Interviewer: The target is a PRC-barrel domain-containing protein from Bacillota, with this sequence: MMLKGREILSLPVVTSDAGKQIGEVKDIIYDPTQNKILGYLVEIGGWLRDGKGFLHSDLLRREDDCLVVENESIIRKIGSIPELKQVLDEKRDIRGLRVERDDGRHIGVIRDLVLDEETGEITGYEVSDGVIQDLLNGRTTIPNTGISIASDKVVTSMGVDYDTEMKGELR

The starting design is a 65-residue minibinder: GPSAEEIARRIREKFREERSLEEAERMYEAVLDALREMGLDGEVYFRLLEVAYRAYERARRFLAQ

The two are predicted to dock like this:
Amino acid sequence: MMLKGREILSLPVVTSDAGKQIGEVKDIIYDPTQNKILGYLVEIGGWLRDGKGFLHSDLLRREDDCLVVENESIIRKIGSIPELKQVLDEKRDIRGLRVERDDGRHIGVIRDLVLDEETGEITGYEVSDGVIQDLLNGRTTIPNTGISIASDKVVTSMGVDYDTEMKGELR
Amino acid sequence: GPSAEEIARRIREKFREERSLEEAERMYEAVLDALREMGLDGEVYFRLLEVAYRAYERARRFLAQ
């Protein structure tokens, strides 16, 4: 089952030990070279001092309406979690990068992640070529396979649009 | 072409992906511009303007935290 990254944003983070909401997901921290979610940035109760979050490996489960962790101590400063700090320091986030086909044709800009709900793997990316096209035709989706990531762009050999049934072509 | 309901759903989803107030505001302006250019029936147009506004306001409140 495919899930979009935006479906995780703003979800409450709750504890299993007390059943208490301790925050909301502010962003997903991921590594496109490993095709995996690494962790989550969490906004805690109207009180935003430092970037705090937790590792995906510490997630007990995802429910339709929340993410569940064992207890409050799982959430820590991102700077104290080496795997998350490294990805953020190296700016591995590719959302916002333009996408081209391997023949140089412009496809659009990466706007969101496509996730496998059962594994948490990043299976692809949603690509937008403008708001009018998005509203009329939906977005193109490119798979995580066959892509090459540069500092200023992503190059792909193919694309599939999961938001429309018979879109037919990439631009 | 897509139904008004499909367009409304797509509008709402655009505002679920924004990660900053600045991004949300730019997206709101872009959605308004797009709706103006799409040649919509007036009743549908005003309905979709309301959808865009409500989605933007929800995102803005979340992002201001």

What does the site look like?

Designer: One part is a helical stretch of the target carrying hydrophobic Val131, Ile132, Leu135 and Leu136, alongside Asp134 and Arg139. The other is rich in charges, including Arg6, Asp27, Asp93, Arg95 and Arg111. Every structure and effect here comes from a computed assessment of the interface, not from measurement.

Interviewer: Does the pair Glu6Gln and Lys14Leu reduce the binder's affinity?

Designer: No, it greatly raises predicted affinity, and this mutant becomes the working design. The starting binder cannot be reliably placed on the target. Now Leu14, in helix 1, grazes the target's Val131, Asp134, Leu135 and Arg139, while Gln6, in the same helix, has no lasting contact. Leucine plausibly suits that partly hydrophobic patch, but this mutant cannot separate the two mutations.

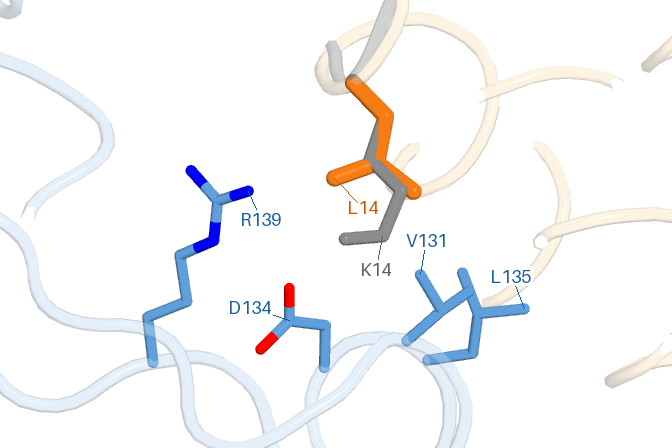
Lys14Leu beside the target's Val131, Asp134, Leu135 and Arg139, with the old side chain gray, the new one orange and target residues blue. In every panel, a dashed line is a polar contact in that particular model; the text counts only contacts that most of the models share.

Interviewer: Is Arg61Lys bad news for binding?

Designer: Neither good nor bad, by prediction, so Arg61 stays. The swap preserves the positive charge on helix 3, and neither side chain steadily engages the target.

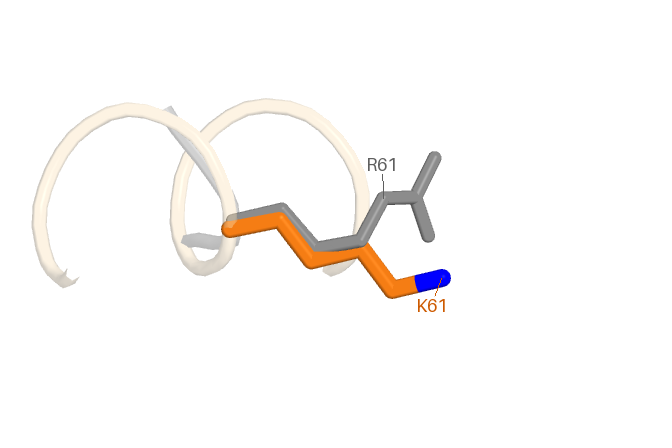
Arg61Lys, with no target residue near enough to draw.

Interviewer: If the working design acquires Arg36Glu, which way does binding move?

Designer: Upward, the prediction says, and Glu36 is carried forward. Neither residue at this helix 2 position holds a target contact, and the binder's Arg16 loses a hydrogen bond to the backbone of the target's Arg6. The contacts don't explain the gain.

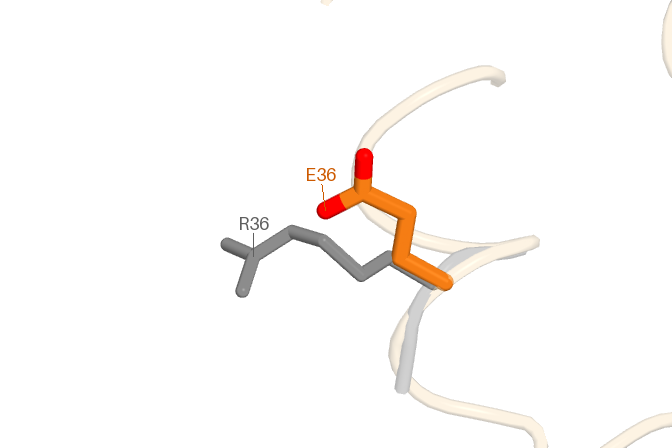
Arg36Glu, with no target residue close enough to show.

Interviewer: Where does the Val31Tyr mutant land relative to the working design?

Designer: On par in predicted binding, so it is not kept. On helix 2, valine only brushes the target's Val131, whereas the larger tyrosine rests against it. The binder's Leu14 and Met38 also gain packing, on the target's Arg139 and Ile132 respectively, without evident benefit.

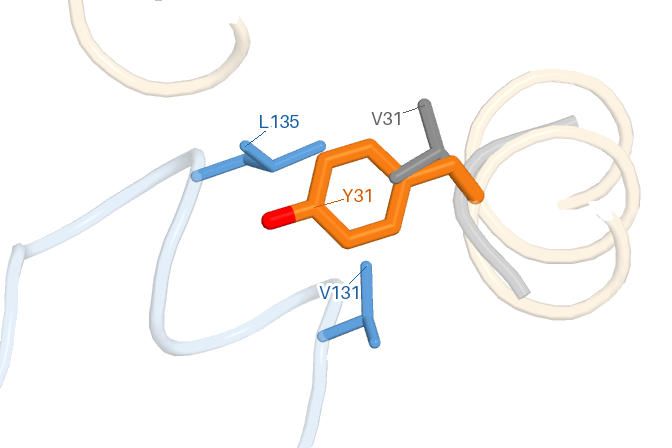
Val31Tyr with the target's Val131 and Leu135.

Interviewer: Would you expect Ala30Val to bind less well?

Designer: No, comparable binding is expected, and Ala30 stays. Valine turns a glancing contact with the target's Val131 into proper packing. Along helix 2, Met27 gains packing on that same residue while Ala34 loses it, so the contact may simply be redistributed.

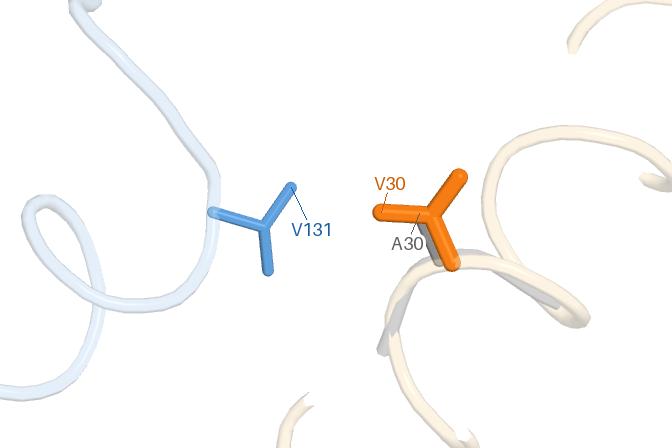
Ala30Val with the target's Val131.

Interviewer: Do Glu17Lys and Arg19Met together reduce affinity?

Designer: Yes, predicted affinity falls sharply, and both are dropped. Glu17, in helix 1, forms salt bridges with the target's Arg6, Arg111 and Arg139, despite lying near its Asp112 and Glu126. Arg19, in the following loop, pairs with the target's Asp27 and Asp93. In the mutant the binder shifts: Lys17 just reaches the target's Ser10, Met19 has no stable partner, and Glu13 loses its bridge to the target's Arg6. Broken charge pairing is the likely cause, though each mutation's share is unknown.

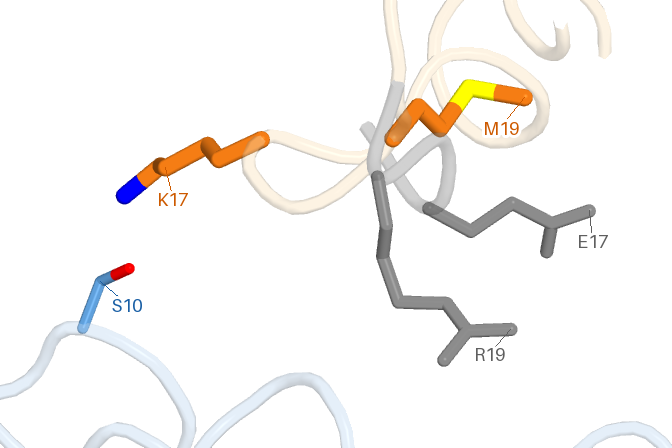
Glu17Lys and Arg19Met with the target's Ser10, the old binder laid onto the new pose.

Interviewer: Is Ala34Lys bad news?

Designer: Yes, very bad news for predicted binding, so Ala34 stays. This helix 2 alanine nestles against the target's Val131 and Ile132, and with lysine the binder has no dependable placement. A long, charged side chain probably cannot fit such a close hydrophobic contact.

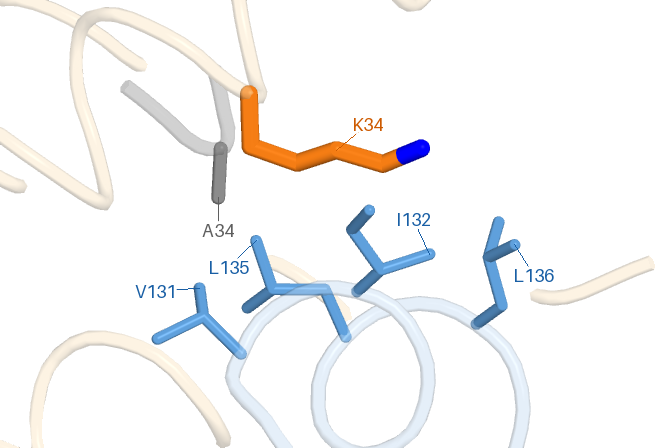
Ala34Lys with the target's Val131, Ile132, Leu135 and Leu136.

Interviewer: Suppose the working design takes on Gln65Asn. Where does binding go?

Designer: Probably nowhere; the prediction is flat and Gln65 remains. At the binder's C-terminus, glutamine skims the target's Glu24, Glu43 and Gly46, while the shorter asparagine settles against Glu43. Either amide seems acceptable there.

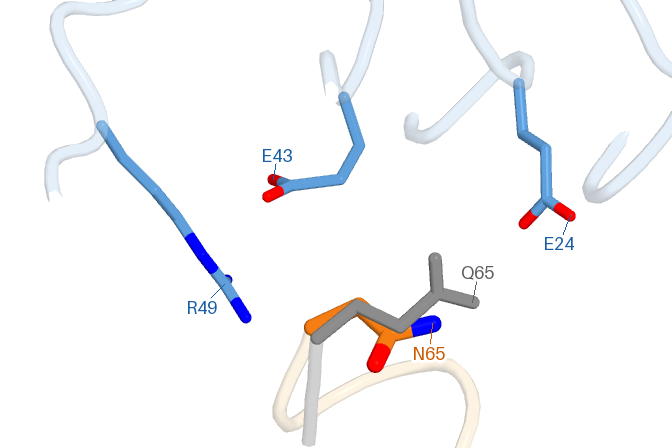
Gln65Asn with the target's Glu24, Glu43 and Arg49.

Interviewer: Where does a mutant with Glu13Asp and Ala34Leu land?

Designer: Far below the working design in predicted binding, and neither is kept. Asp13, in helix 1, preserves glutamate's packing and salt bridge with the target's Arg6. Leu34 lies against the target's Ile132 and Leu135 instead of Val131 and Ile132. Other contacts rearrange, with the binder's Leu14 gaining packing on Leu135 and its Ile7 losing it. I suspect the bulk at position 34, but the shorter acid at 13 could contribute.

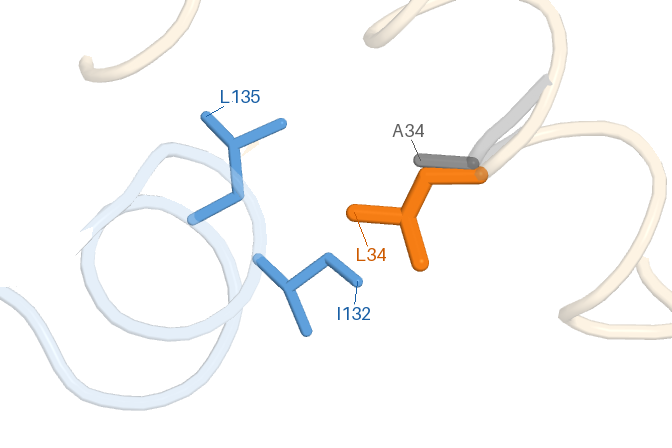
Ala34Leu with the target's Ile132 and Leu135, the old binder laid onto the new pose.

Interviewer: Would you anticipate weaker binding from Ala30Tyr?

Designer: No, predicted binding is similar, and the working design is unchanged. The ring leans on the target's Val131, which alanine hardly reaches, while the binder's Glu17 loses packing on the target's Arg111. Position 30 appears to have room for bulk without rewarding it.

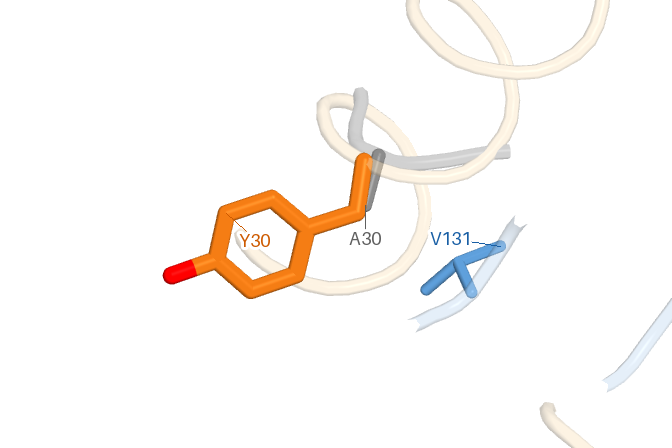
Ala30Tyr with the target's Val131.

Interviewer: Does Leu14Lys, restoring the starting residue, reduce affinity?

Designer: Yes, it greatly reduces predicted affinity, so Leu14 stays. Where leucine touches lightly, lysine presses against the target's Val131, Asp134 and Leu135 and even forms a salt bridge with Asp134. But it brings positive charge near the target's Arg139, and the binder's Glu17 and Glu18 lose their bridges to the target's Arg111. A charge beside hydrophobic residues and an arginine may cost more than the new bridge repays.

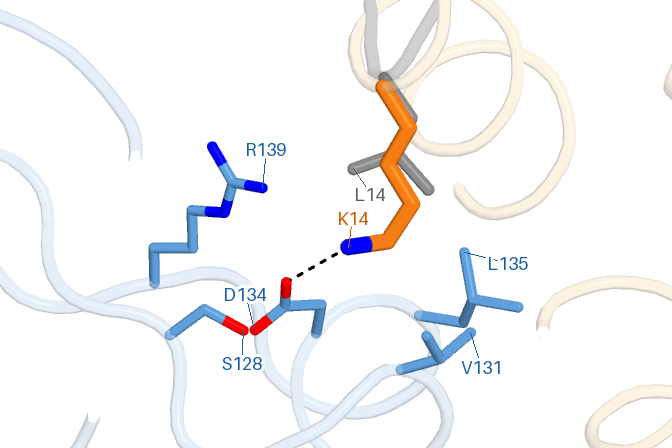
Leu14Lys with the target's Ser128, Val131, Asp134, Leu135 and Arg139.

Interviewer: Is Arg10Val bad news for the binder?

Designer: Yes, modelled binding is far worse, and Arg10 is retained. From helix 1, arginine lies against the target's Leu135 and hydrogen-bonds to the backbone of Leu135 and Leu136. Valine finds packing on the target's Asp134, Leu135, Leu170 and Arg171, but its side chain cannot make hydrogen bonds, which probably matters more. The binder's Ile11 also loses its packing on Leu135, and its Glu17 lets go of the target's Arg111.

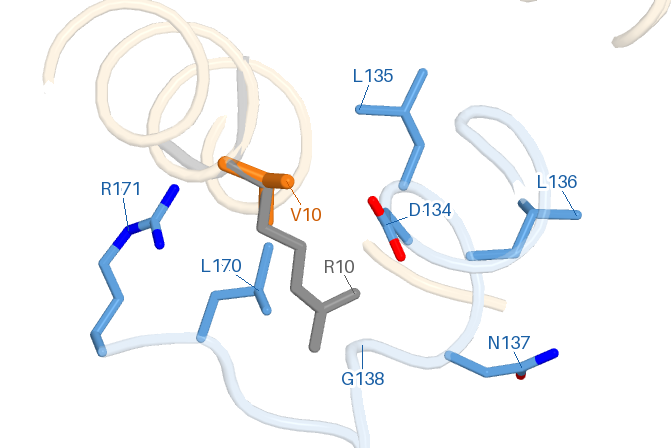
Arg10Val with the target's Asp134 through Gly138, Leu170 and Arg171.

Interviewer: If the working design acquires Glu18Gln, which direction does binding take?

Designer: Upward, as computed, and Gln18 joins the working design. This loop residue gives up a salt bridge with the target's Arg111 for a light touch on its Leu9. The binder's Glu17 disengages from Arg111 too, so those bridges appear dispensable. Meanwhile Arg16 regains its hydrogen bond to the target's Arg6 backbone, and Met27 settles onto the target's Val131. Removing the charge may let the binder seat better.

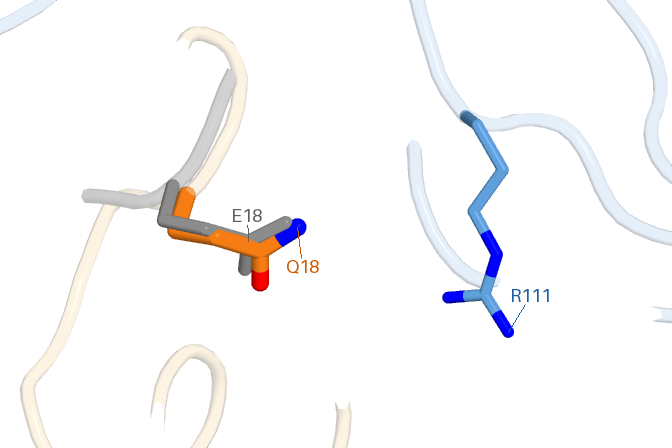
Glu18Gln with the target's Arg111.

Interviewer: With Gln18 in place, where does Leu14Lys land?

Designer: Below the working design in predicted binding, so leucine stays. Lysine again replaces light contacts with closer packing and a bridge to the target's Asp134, near its Arg139. This time no contacts are lost elsewhere, which suggests that lysine itself is poorly suited to the spot.

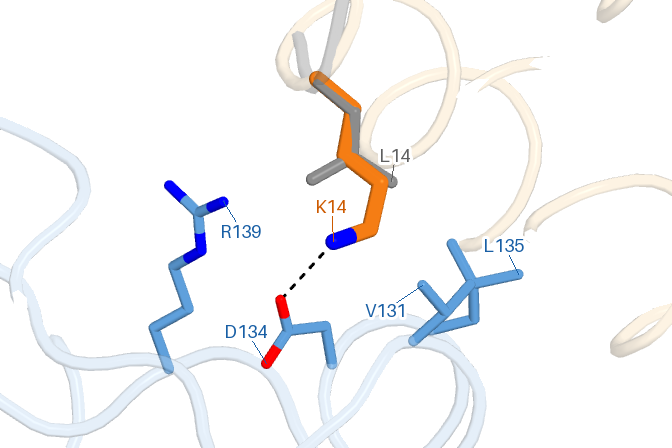
Leu14Lys with the target's Val131, Asp134, Leu135 and Arg139.

Interviewer: Would you expect Arg19Tyr to bind less well?

Designer: Yes, much weaker binding is expected, and Arg19 stays. Arginine bridges to the target's Asp27 and Asp93 while lying against its Arg95, despite their like charges. Neutral tyrosine only grazes the target's Leu9, Asp27 and Arg95. The binder's Arg16 also loses a hydrogen bond to the target's Glu7 backbone, and Glu17 its packing on the target's Arg6. The two aspartates seem to need a positive partner, which also fits the mutant containing Met19.

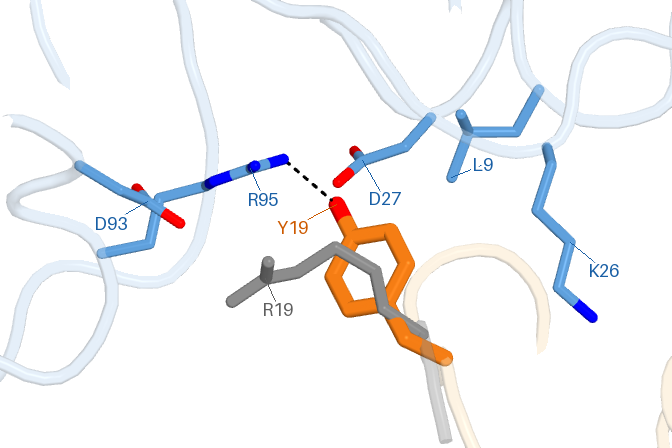
Arg19Tyr with the target's Leu9, Lys26, Asp27, Asp93 and Arg95.

Interviewer: Does combining Arg10Ser with Glu17Lys reduce affinity?

Designer: Yes, predicted affinity drops steeply, and neither is adopted. No trustworthy bound arrangement emerges, so I can only reason from the old contacts. Serine is probably too short to replace arginine's bonds to the target's Leu135 and Leu136 backbone, and Lys17 would face the target's Arg6 and Arg139 with a like charge. Either or both could be responsible.

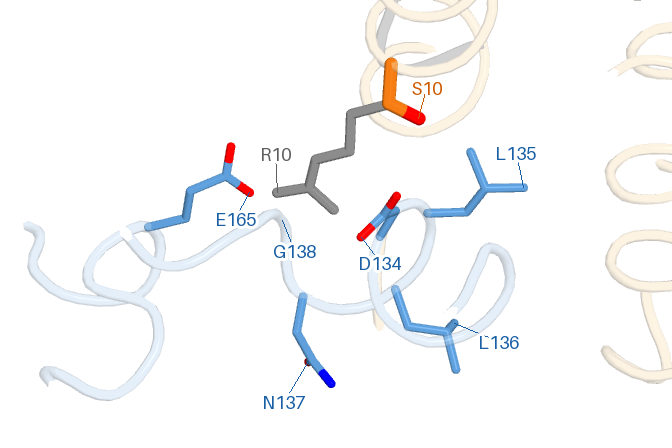
Arg10Ser with the target's Asp134 through Gly138 and Glu165, the mutant laid onto the earlier design's pose.

Interviewer: Is Pro2Arg bad news for binding?

Designer: Neither good nor bad in the prediction, so Pro2 remains. Near the binder's N-terminus, both residues rest on the target's Leu136. Arginine adds a hydrogen bond to the target's Asn137, and the binder's Arg9 gains a bridge to the target's Glu165. Such polar contacts may gain little over contact with water.

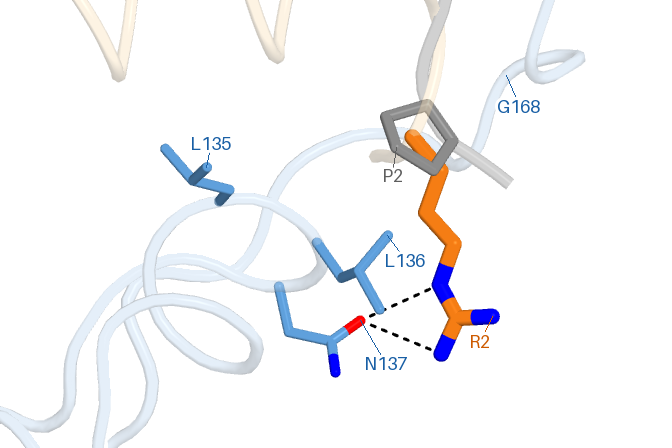
Pro2Arg with the target's Leu135, Leu136, Asn137 and Gly168.

Interviewer: And with Ala30Leu, which way would binding move?

Designer: It is predicted to stay level, and Ala30 is kept. In this working design alanine already sits against the target's Val131, and leucine reaches no additional partner.

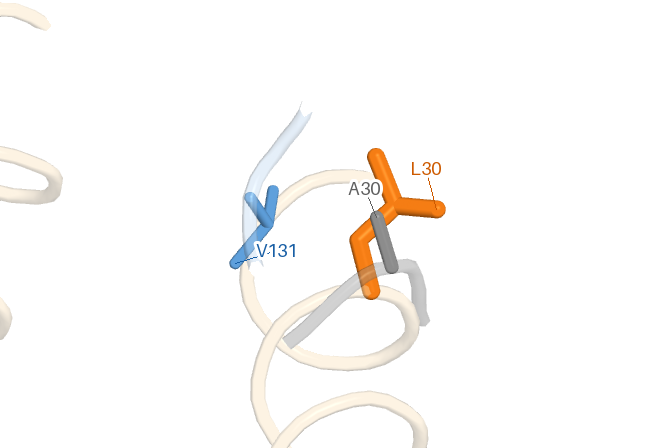
Ala30Leu with the target's Val131.

Interviewer: Which design comes out best overall?

Designer: The one carrying Glu6Gln, Lys14Leu, Glu18Gln and Arg36Glu. Its predicted binding is far better than the starting design's, and its interface is modelled with confidence.

Its sequence is: GPSAEQIARRIRELFREQRSLEEAERMYEAVLDALEEMGLDGEVYFRLLEVAYRAYERARRFLAQ

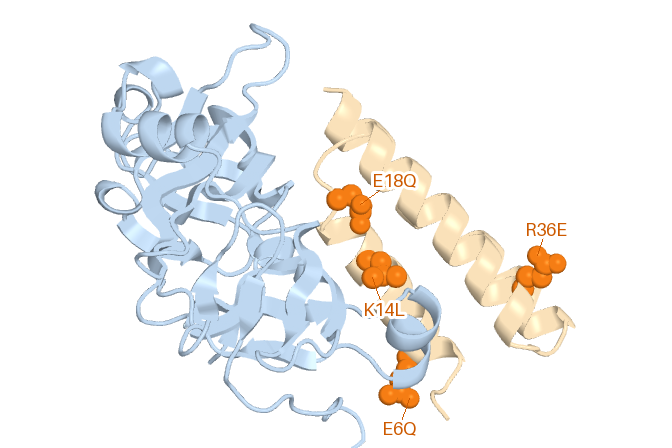
The whole final complex, with the target pale blue, the binder pale orange and side chains that differ from the start as orange spheres.

Interviewer: So what does this target want from a binder?

Designer: The predictions favor a largely nonpolar face against the target's Val131, Ile132, Leu135 and Leu136, supplied here by the binder's Pro2, Ile7, Ile11, Met27, Ala30, Ala34 and Met38. They prefer leucine to lysine at position 14, and a small residue at 34, though leucine there appears only in a double mutant.

Around that face, they favor arginine at 10 to hydrogen-bond with the target's backbone, and arginine at 19 to pair with its Asp27 and Asp93. Glutamate at 17, pairing with the target's Arg6 and Arg139, also looks important, on evidence from double mutants alone. Neutral glutamine is preferred to glutamate at 18, and glutamate to arginine at 36, the latter for no visible reason.

The predictions argue against putting lysine into the hydrophobic patch or removing the charged anchors at 10, 17 and 19. Extra bulk at 30 or 31 and the swaps at 2, 61 and 65 are tolerated but bring no predicted gain, so an added contact alone is weak grounds for keeping a mutation.